The target was a chorismate mutase from Actinomycetota, possibly a single domain of the enzyme. The site combined a methionine-containing loop with a helix whose surface ran from small nonpolar side chains to a cluster of charged ones.

Target sequence: MSGLEPLRLRLDVIDDEIARLLGERFEICREVAVYKSEHEIPMMQPGRVEEVRARYLARGAEVDLPADFSAGLFDLLIAATCRAEDELMDRLAAGAERRVKS

Starting minibinder, 84 residues: SLKTKEELLREIEERARTMSLEEFHNLMSDIRRAFDRGLLTKEEAKELMLLLVREYREGVGADSPAGGFAQAYYLVLVAEIDRR

Predicted complex (target, then binder):
């Protein structure tokens, strides 16, 4: 058994927790999208996105992450969750149309 | 509403460099919808999305927060289309 095995196991634990936390974040974002839809709040809120982005960069710097990495991670996460929210809204609209027609 | 390839191209050429982030998001969604409904081939949809993201980022700056989001959003959409 190589000296790498204990390190790989530690990485596996971290990677599992990252996936769990990202999943929780996606779920909360879906709840936010439903709330915005029900209250006629715009999905795109650039000022809030810039605030959260700045927070990601600041928190990343506290733990010595490269700034470009933190920015790229944030941008991907927001884009992916925005796409998930869009698909949720499309499915809800399609469901409402079918109910009206029946 | 469902837009034709020609309508989508005209909007990109006329507005992409000066549109808001919300307008960018909405036009990308229009392209995706046209693809989903069969008005665009996979290649046509990806070509329009590429043109849109390039022109938009020229307007807002590739290194701006809006430019970063736009690039990531484009990549997610292309990956989704490639799986279809």
């Amino acid at each position: 058994m190589s000296g790498l095995e204990p390190l790989r196991l530690r990485l596996d634990v971290i990677d599992d927790e990252i996936a769990r936390l990202l999943g929780e974040r996606f779920e909360i974002c879906r709840e936010v999208a439903v709330y915005k839809s029900e209250h006629e709040i715009p999905m795109m809120q650039p000022g809030r996105v810039e605030e959260v982005r700045a927070r990601y960069l600041a928190r990343g710097a506290e733990v010595d992450l490269p700034a470009d990495f933190s920015a790229g991670l944030f941008d991907l996460l927001i884009a992916a969750t925005c796409r998930a929210e869009d698909e949720l809204m499309d499915r809800l609209a399609a469901g409402a149309e079918r109910r009206v027609k029946s | 509403s469902l837009k034709t390839k020609e309508e989508l191209l005209r909007e990109i050429e006329e507005r992409a460099r000066t549109m808001s982030l919300e307008e960018f998001h909405n036009l990308m969604s229009d392209i995706r919808r046209a693809f989903d409904r069969g008005l665009l081939t996979k290649e046509e949809a990806k070509e329009l999305m590429l043109l849109l993201v390039r022109e938009y980022r020229e307007g807002v700056g590739a290194d701006s927060p809006a430019g970063g989001f736009a690039q990531a959003y484009y990549l997610v959409l292309v990956a989704e289309i490639d799986r279809r």

All structures and outcomes here were predictions, with no affinity measurement behind them.

The binder initially met the site with two helices. From helix 2, Leu21, Glu22 and His25 lay against target Met44 in the loop. From helix 4, Phe69, Ala72, Tyr73, Val76, Leu77 and Glu80 followed the target helix between Asp75 and Glu87. Every swap was made in the binder, and each design was compared with the parent sequence, the best obtained up to that point.

## Design 1

R17K/H25F/G68S/L77M underperformed the parent sequence in silico. Binder His25 had touched target Met44 and hydrogen-bonded to Asp86, while binder Leu77 had rested against target Arg83. The other two positions had made little or no contact. Phenylalanine cannot supply that hydrogen bond, but the variant could not be placed reliably, and no single swap could be blamed.

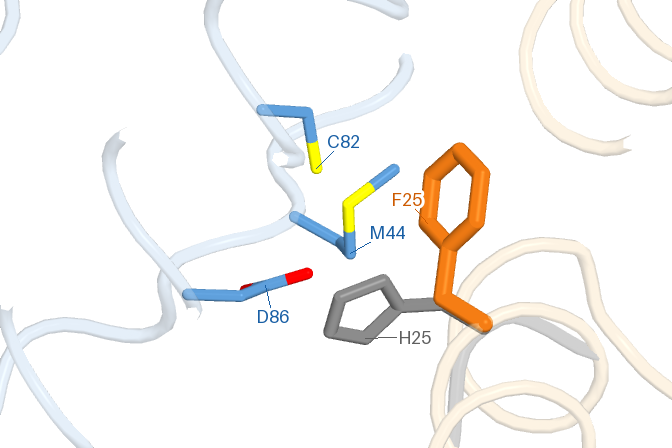
H25F overlaid on the parent pose near target Met44, Cys82 and Asp86, with the old side chain gray, the new one orange and target residues blue. The close-ups each come from a single predicted structure, whose polar contacts are dashed; the discussion ignores those that don't recur across predictions.

## Design 2

H25F/I31V/G68S/Y73F underperformed by a wide margin. Binder His25 and Tyr73 had both hydrogen-bonded to target Asp86, whereas binder Ile31 and Gly68 had contributed little contact. Two phenylalanines may have left the carboxylate without polar partners, although no dependable model of the complex emerged to test this.

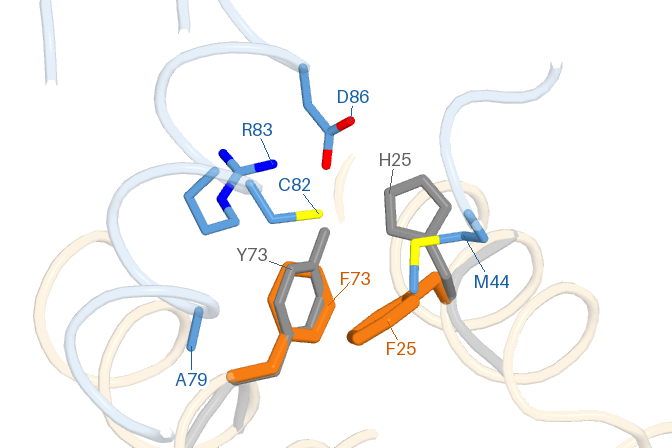
Y73F and H25F overlaid on the parent pose near target Met44, Cys82, Arg83 and Asp86.

## Design 3

A large drop in computed performance followed L21N/E22S/Y73E/V76R. Binder Leu21 and Glu22 had contacted target Met44, Tyr73 had covered target Ala79, Cys82 and Arg83, and Val76 had also met that arginine. The new binding mode was uncertain. Losing an aromatic ring over a nonpolar patch and adding positive charge beside target Arg83 were both plausible costs.

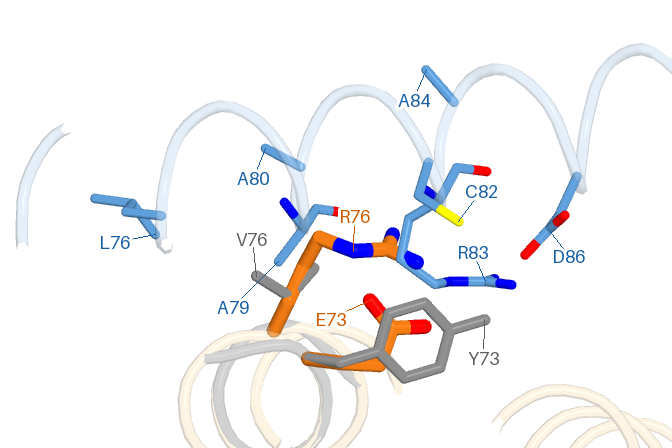
Y73E and V76R overlaid on the parent pose near target Ala79, Cys82, Arg83 and Asp86.

## Design 4

L52A performed on a par with the parent sequence and was not kept. Neither leucine nor alanine at this helix 3 position made steady contact with the target, consistent with the tolerance for a smaller side chain.

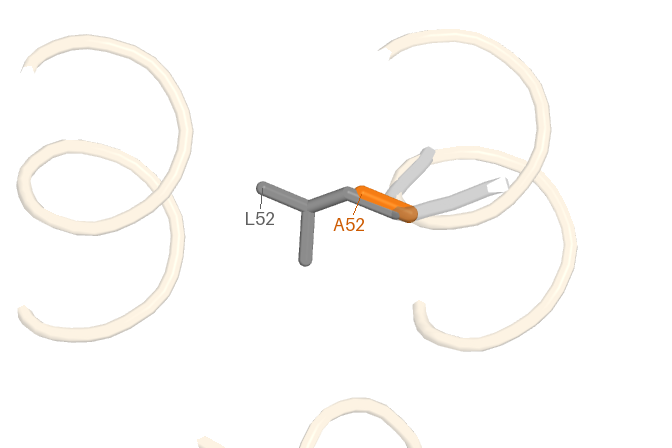
L52A, with no target residue close enough to draw.

## Design 5

With E22S/H25R/V76W/L77D, the binder underperformed. The two helix 2 swaps replaced residues touching target Met44, and the two in helix 4 replaced aliphatic contacts with target Arg83. In principle, binder Arg25 could pair with target Asp86, and binder Asp77 with target Arg83, but no reliable pose supported either pairing. The bulk of tryptophan may also have been hard to accommodate.

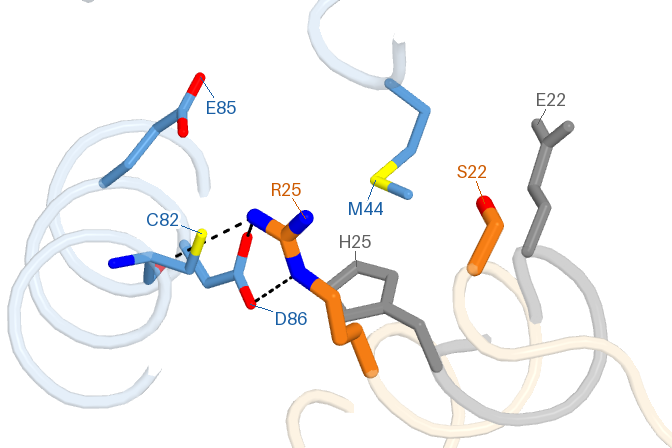
H25R and E22S near target Met44, Cys82, Glu85 and Asp86.

## Design 6

L21R/H25Q fell far below the parent sequence in silico. Both original helix 2 residues had leaned on target Met44, and binder His25 had also bonded to target Asp86. Flexible, polar replacements probably offered the methionine a poorer surface, though the variant's placement was too uncertain to confirm it.

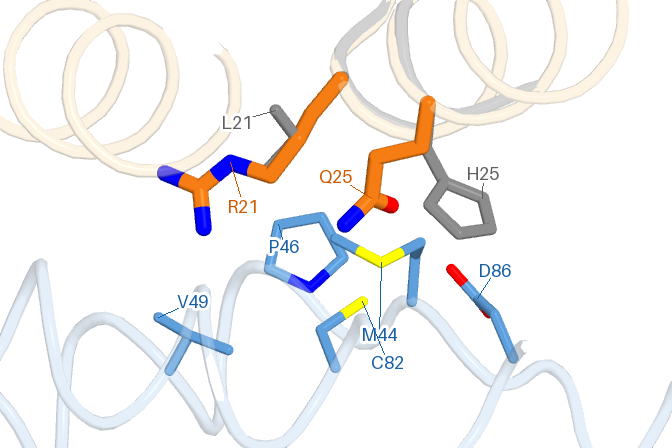
H25Q and L21R overlaid on the parent pose near target Met44, Pro46 and Asp86.

## Design 7

L77N outperformed the parent sequence and was carried forward. Like the leucine, the asparagine in helix 4 lay against target Arg83, and the contact changes appeared elsewhere. Target Asp86 lost its hydrogen bonds to binder His25 and Tyr73, gaining instead a hydrogen bond from Ser29 and a salt bridge from Arg32. Binder Arg32 no longer sat close to the like charge of target Arg83, and binder His25 reached target Met43. A small, neutral polar residue may have suited this charged region and allowed helix 2 to settle more favorably.

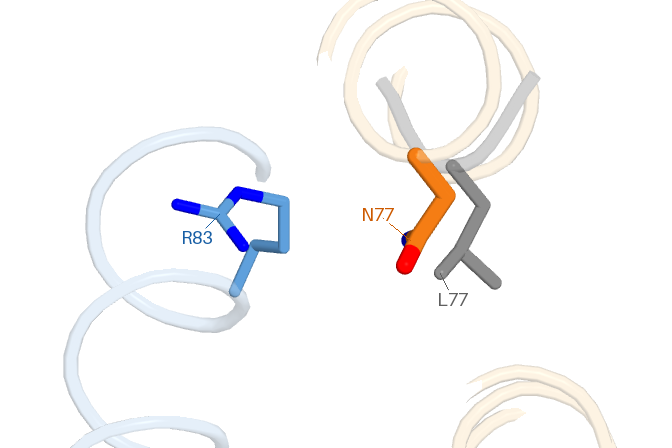
L77N beside target Arg83.

## Design 8

T18G/Y73F/N77Y/E80D underperformed the new parent sequence. Binder residue 73 traded contact with target Arg83 for Met44, while binder Tyr77 still touched that arginine and Asp80 preserved the salt bridge to it. Loop position 18 stayed out of contact. Despite some gains elsewhere, binder Arg33 lost its salt bridge to target Asp86, and binder Arg32 and Pro65 parted from target Glu87 and Arg53, respectively. These scattered losses may explain the decline.

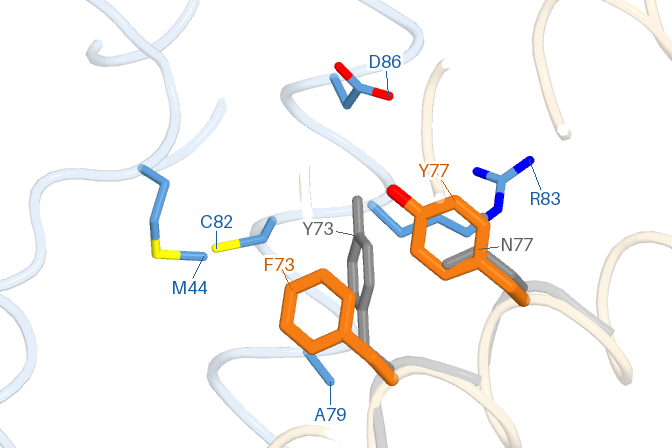
Y73F and N77Y near target Met44, Ala79, Cys82 and Arg83.

## Design 9

The pair E22D/N77Y underperformed severely. Binder Glu22 had contacted target Met44, and binder Asn77 target Arg83, but the variant found no convincing pose. Aspartate shortened the reach toward the loop, while tyrosine added bulk. Since Tyr77 had allowed a defined interface in design 8, suspicion fell partly on E22D, although neither swap was tested alone.

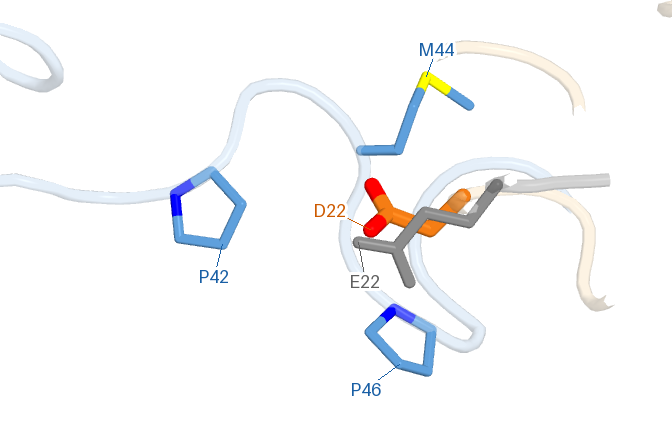
E22D near target Pro42, Met44 and Pro46.

## Design 10

E22Q/R32K/R33G/R84N trailed the parent sequence by a large margin. Binder Arg32 and Arg33 in helix 2 had each formed salt bridges with target Asp86 and Asp90. Their replacements did little: Lys32 only grazed target Arg83, and Gly33 made no steady contact. Binder residue 84 also lost its bridge to target Glu87, whereas Gln22 stayed against target Met44. The loss of charge pairing across the acidic patch was the likeliest cause.

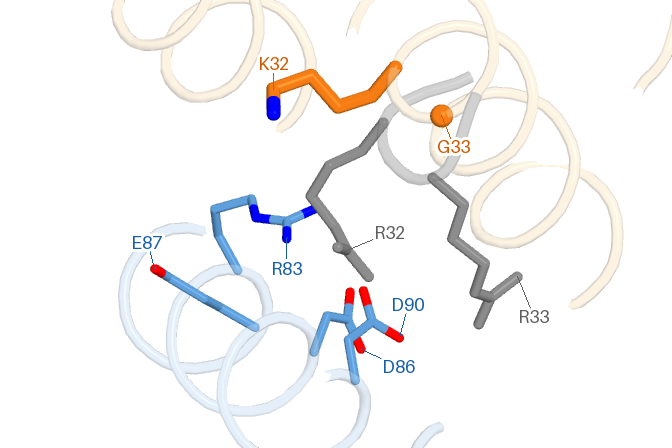
R32K and R33G near target Arg83, Asp86, Glu87 and Asp90.

## Design 11

F24W/H25F/Y56F/G68S outperformed in silico and became the parent sequence. Binder His25 had touched target Met43 and Met44, and Phe25 extended this to Cys82 and Asp86. Binder positions 24 and 56 remained off the interface, and Ser68 only brushed target Arg53 and Asp75. Target Arg83 gained a hydrogen bond with binder Asn77, lost its salt bridge to Glu80 and again lay close to Arg32. Binder Arg33 lost its bridge to target Asp86.

Broader packing by Phe25 was a plausible source of the gain, but was not isolated. H25F and G68S had also appeared in designs 1 and 2, which underperformed. The accompanying swaps differed there, and His25 had still been bonded to target Asp86. Once binder Ser29 and Arg32 served that carboxylate, the histidine may have become easier to replace.

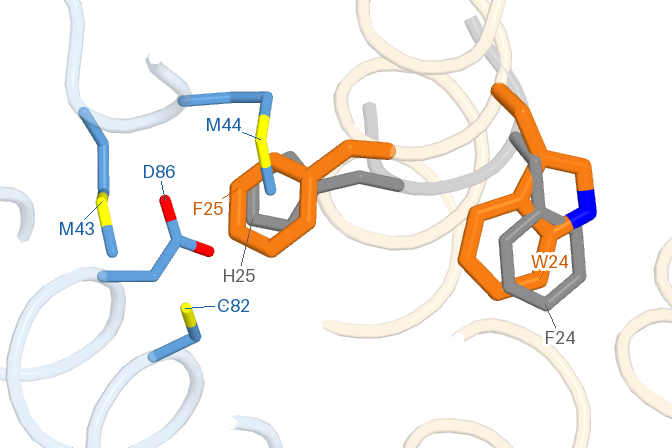
H25F and F24W with target Met43, Met44, Cys82 and Asp86.

## Design 12

Computed performance dropped steeply with F25I/F69E/A72M/R84W. Binder Phe69 had occupied a nonpolar patch formed by target Met44, Ile78, Ala79 and Cys82, probably a poor home for glutamate. The other swaps removed the ring at binder position 25, enlarged Ala72 opposite target Asp75 and eliminated a salt-bridge partner of target Glu87. Their effects could not be separated, and no trustworthy complex was obtained.

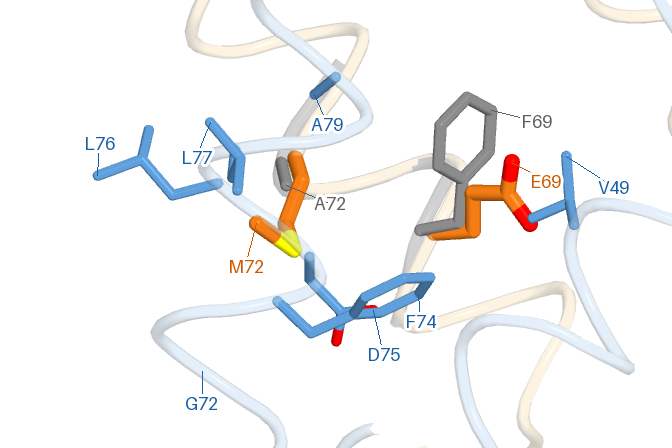
F69E and A72M overlaid on the parent pose near target Val49, Asp75 and Ala79.

## Design 13

S20G/L75E outperformed the parent sequence, and both swaps were retained. Neither binder position, 20 in the loop before helix 2 or 75 in helix 4, made steady target contact before or after. The only interface change was that binder Arg32 stopped touching target Glu87, so the contacts did not explain the gain.

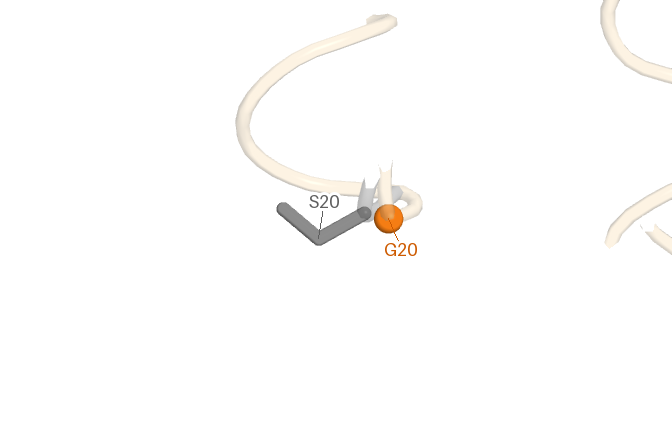
S20G, with no target residue near enough to show.

## Design 14

E44D left performance essentially unchanged and was not adopted. The swap shortened an acidic side chain in binder helix 3 that had no steady target contact in either form. Binder Leu21 and Arg32 picked up contacts with target Met44 and Glu87, respectively, without evident benefit.

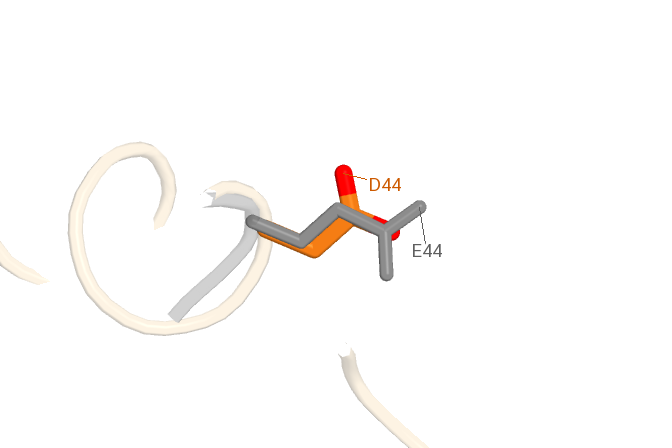
E44D, with no target residue within drawing range.

## Design 15

R84K roughly matched the parent sequence, which stayed in place. The binder's terminal arginine had paired with target Glu87 while lying near the like charge of Arg83, and lysine did neither. Binder Arg32 lost its bridges to target Asp86 and Asp90, but binder Glu80 regained one to target Arg83, and binder Asp36 was no longer close to target Glu87. The electrostatic gains and losses may have cancelled.

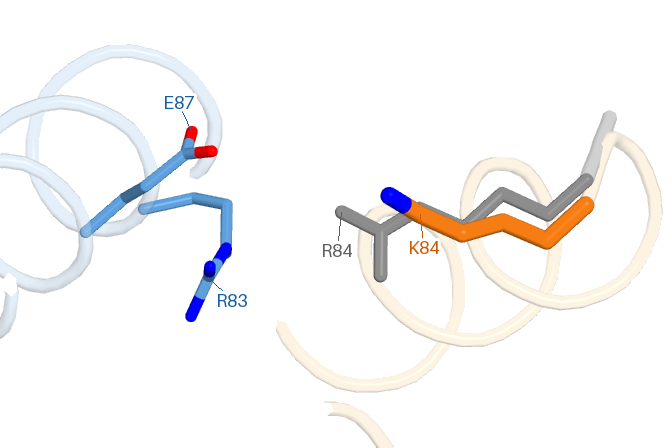
R84K near target Arg83 and Glu87.

## Design 16

R32H/A72K/V76M/N77Q greatly underperformed in silico. Binder Arg32 had bridged to target Asp86 and Asp90, a role that mostly neutral histidine would fill poorly. In helix 4, Ala72 had met target Asp75, Val76 had fitted against target Ala79, Ala80 and Arg83, and Asn77 had hydrogen-bonded to that arginine. Lengthening all three may have crowded the facing helices, though the variant's pose remained unresolved.

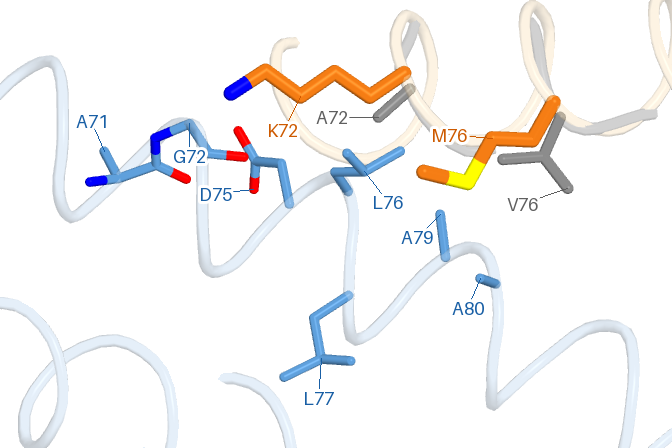
V76M and A72K overlaid on the parent pose near target Asp75, Leu76, Ala79 and Ala80.

## Interface requirements

Design 13 was the best overall. It carried S20G/F24W/H25F/Y56F/G68S/L75E/L77N, far outperformed the starting binder in silico and had a confidently predicted interface.

Final sequence: SLKTKEELLREIEERARTMGLEEWFNLMSDIRRAFDRGLLTKEEAKELMLLLVREFREGVGADSPAGSFAQAYYEVNVAEIDRR

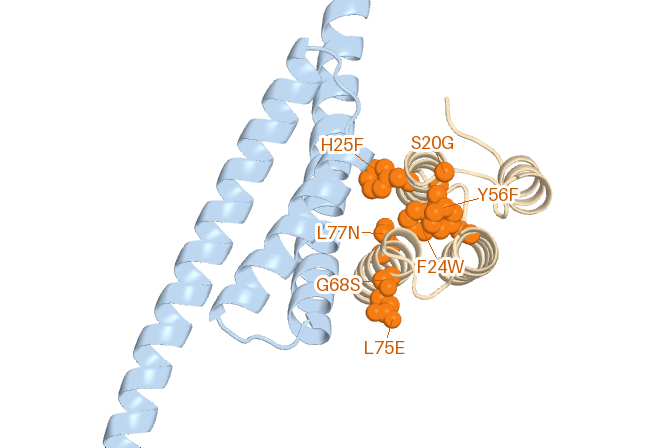
The final complex, with the target pale blue, the binder pale orange and side chains that differ from the start as orange spheres.

The predictions favored an aromatic center, with binder Phe25, Phe69 and Tyr73 covering target Met43, Met44, Ile78, Ala79 and Cys82, and binder Glu22 reaching target Met44 and Pro46. Along helix 4 they favored compact side chains: alanine at 72, valine at 76 and asparagine at 77, the last hydrogen-bonded to target Arg83. L77N was the only swap to improve the design on its own. At the acidic end of the site, the preferred arrangement had binder Ser29 and Arg32 engaging target Asp86, and both Arg32 and Arg33 pairing with target Asp90. The bridge from binder Arg84 to target Glu87 appeared dispensable.

The predictions disfavored designs that put charge into the aromatic center, enlarged the compact helix 4 residues, removed both helix 2 arginines, or shortened or added polarity to the side chains around target Met44. These cautions came from combined swaps and were therefore less certain for any one position. Phenylalanine at binder position 25 featured in an improved design only when target Asp86 already had polar partners at binder positions 29 and 32.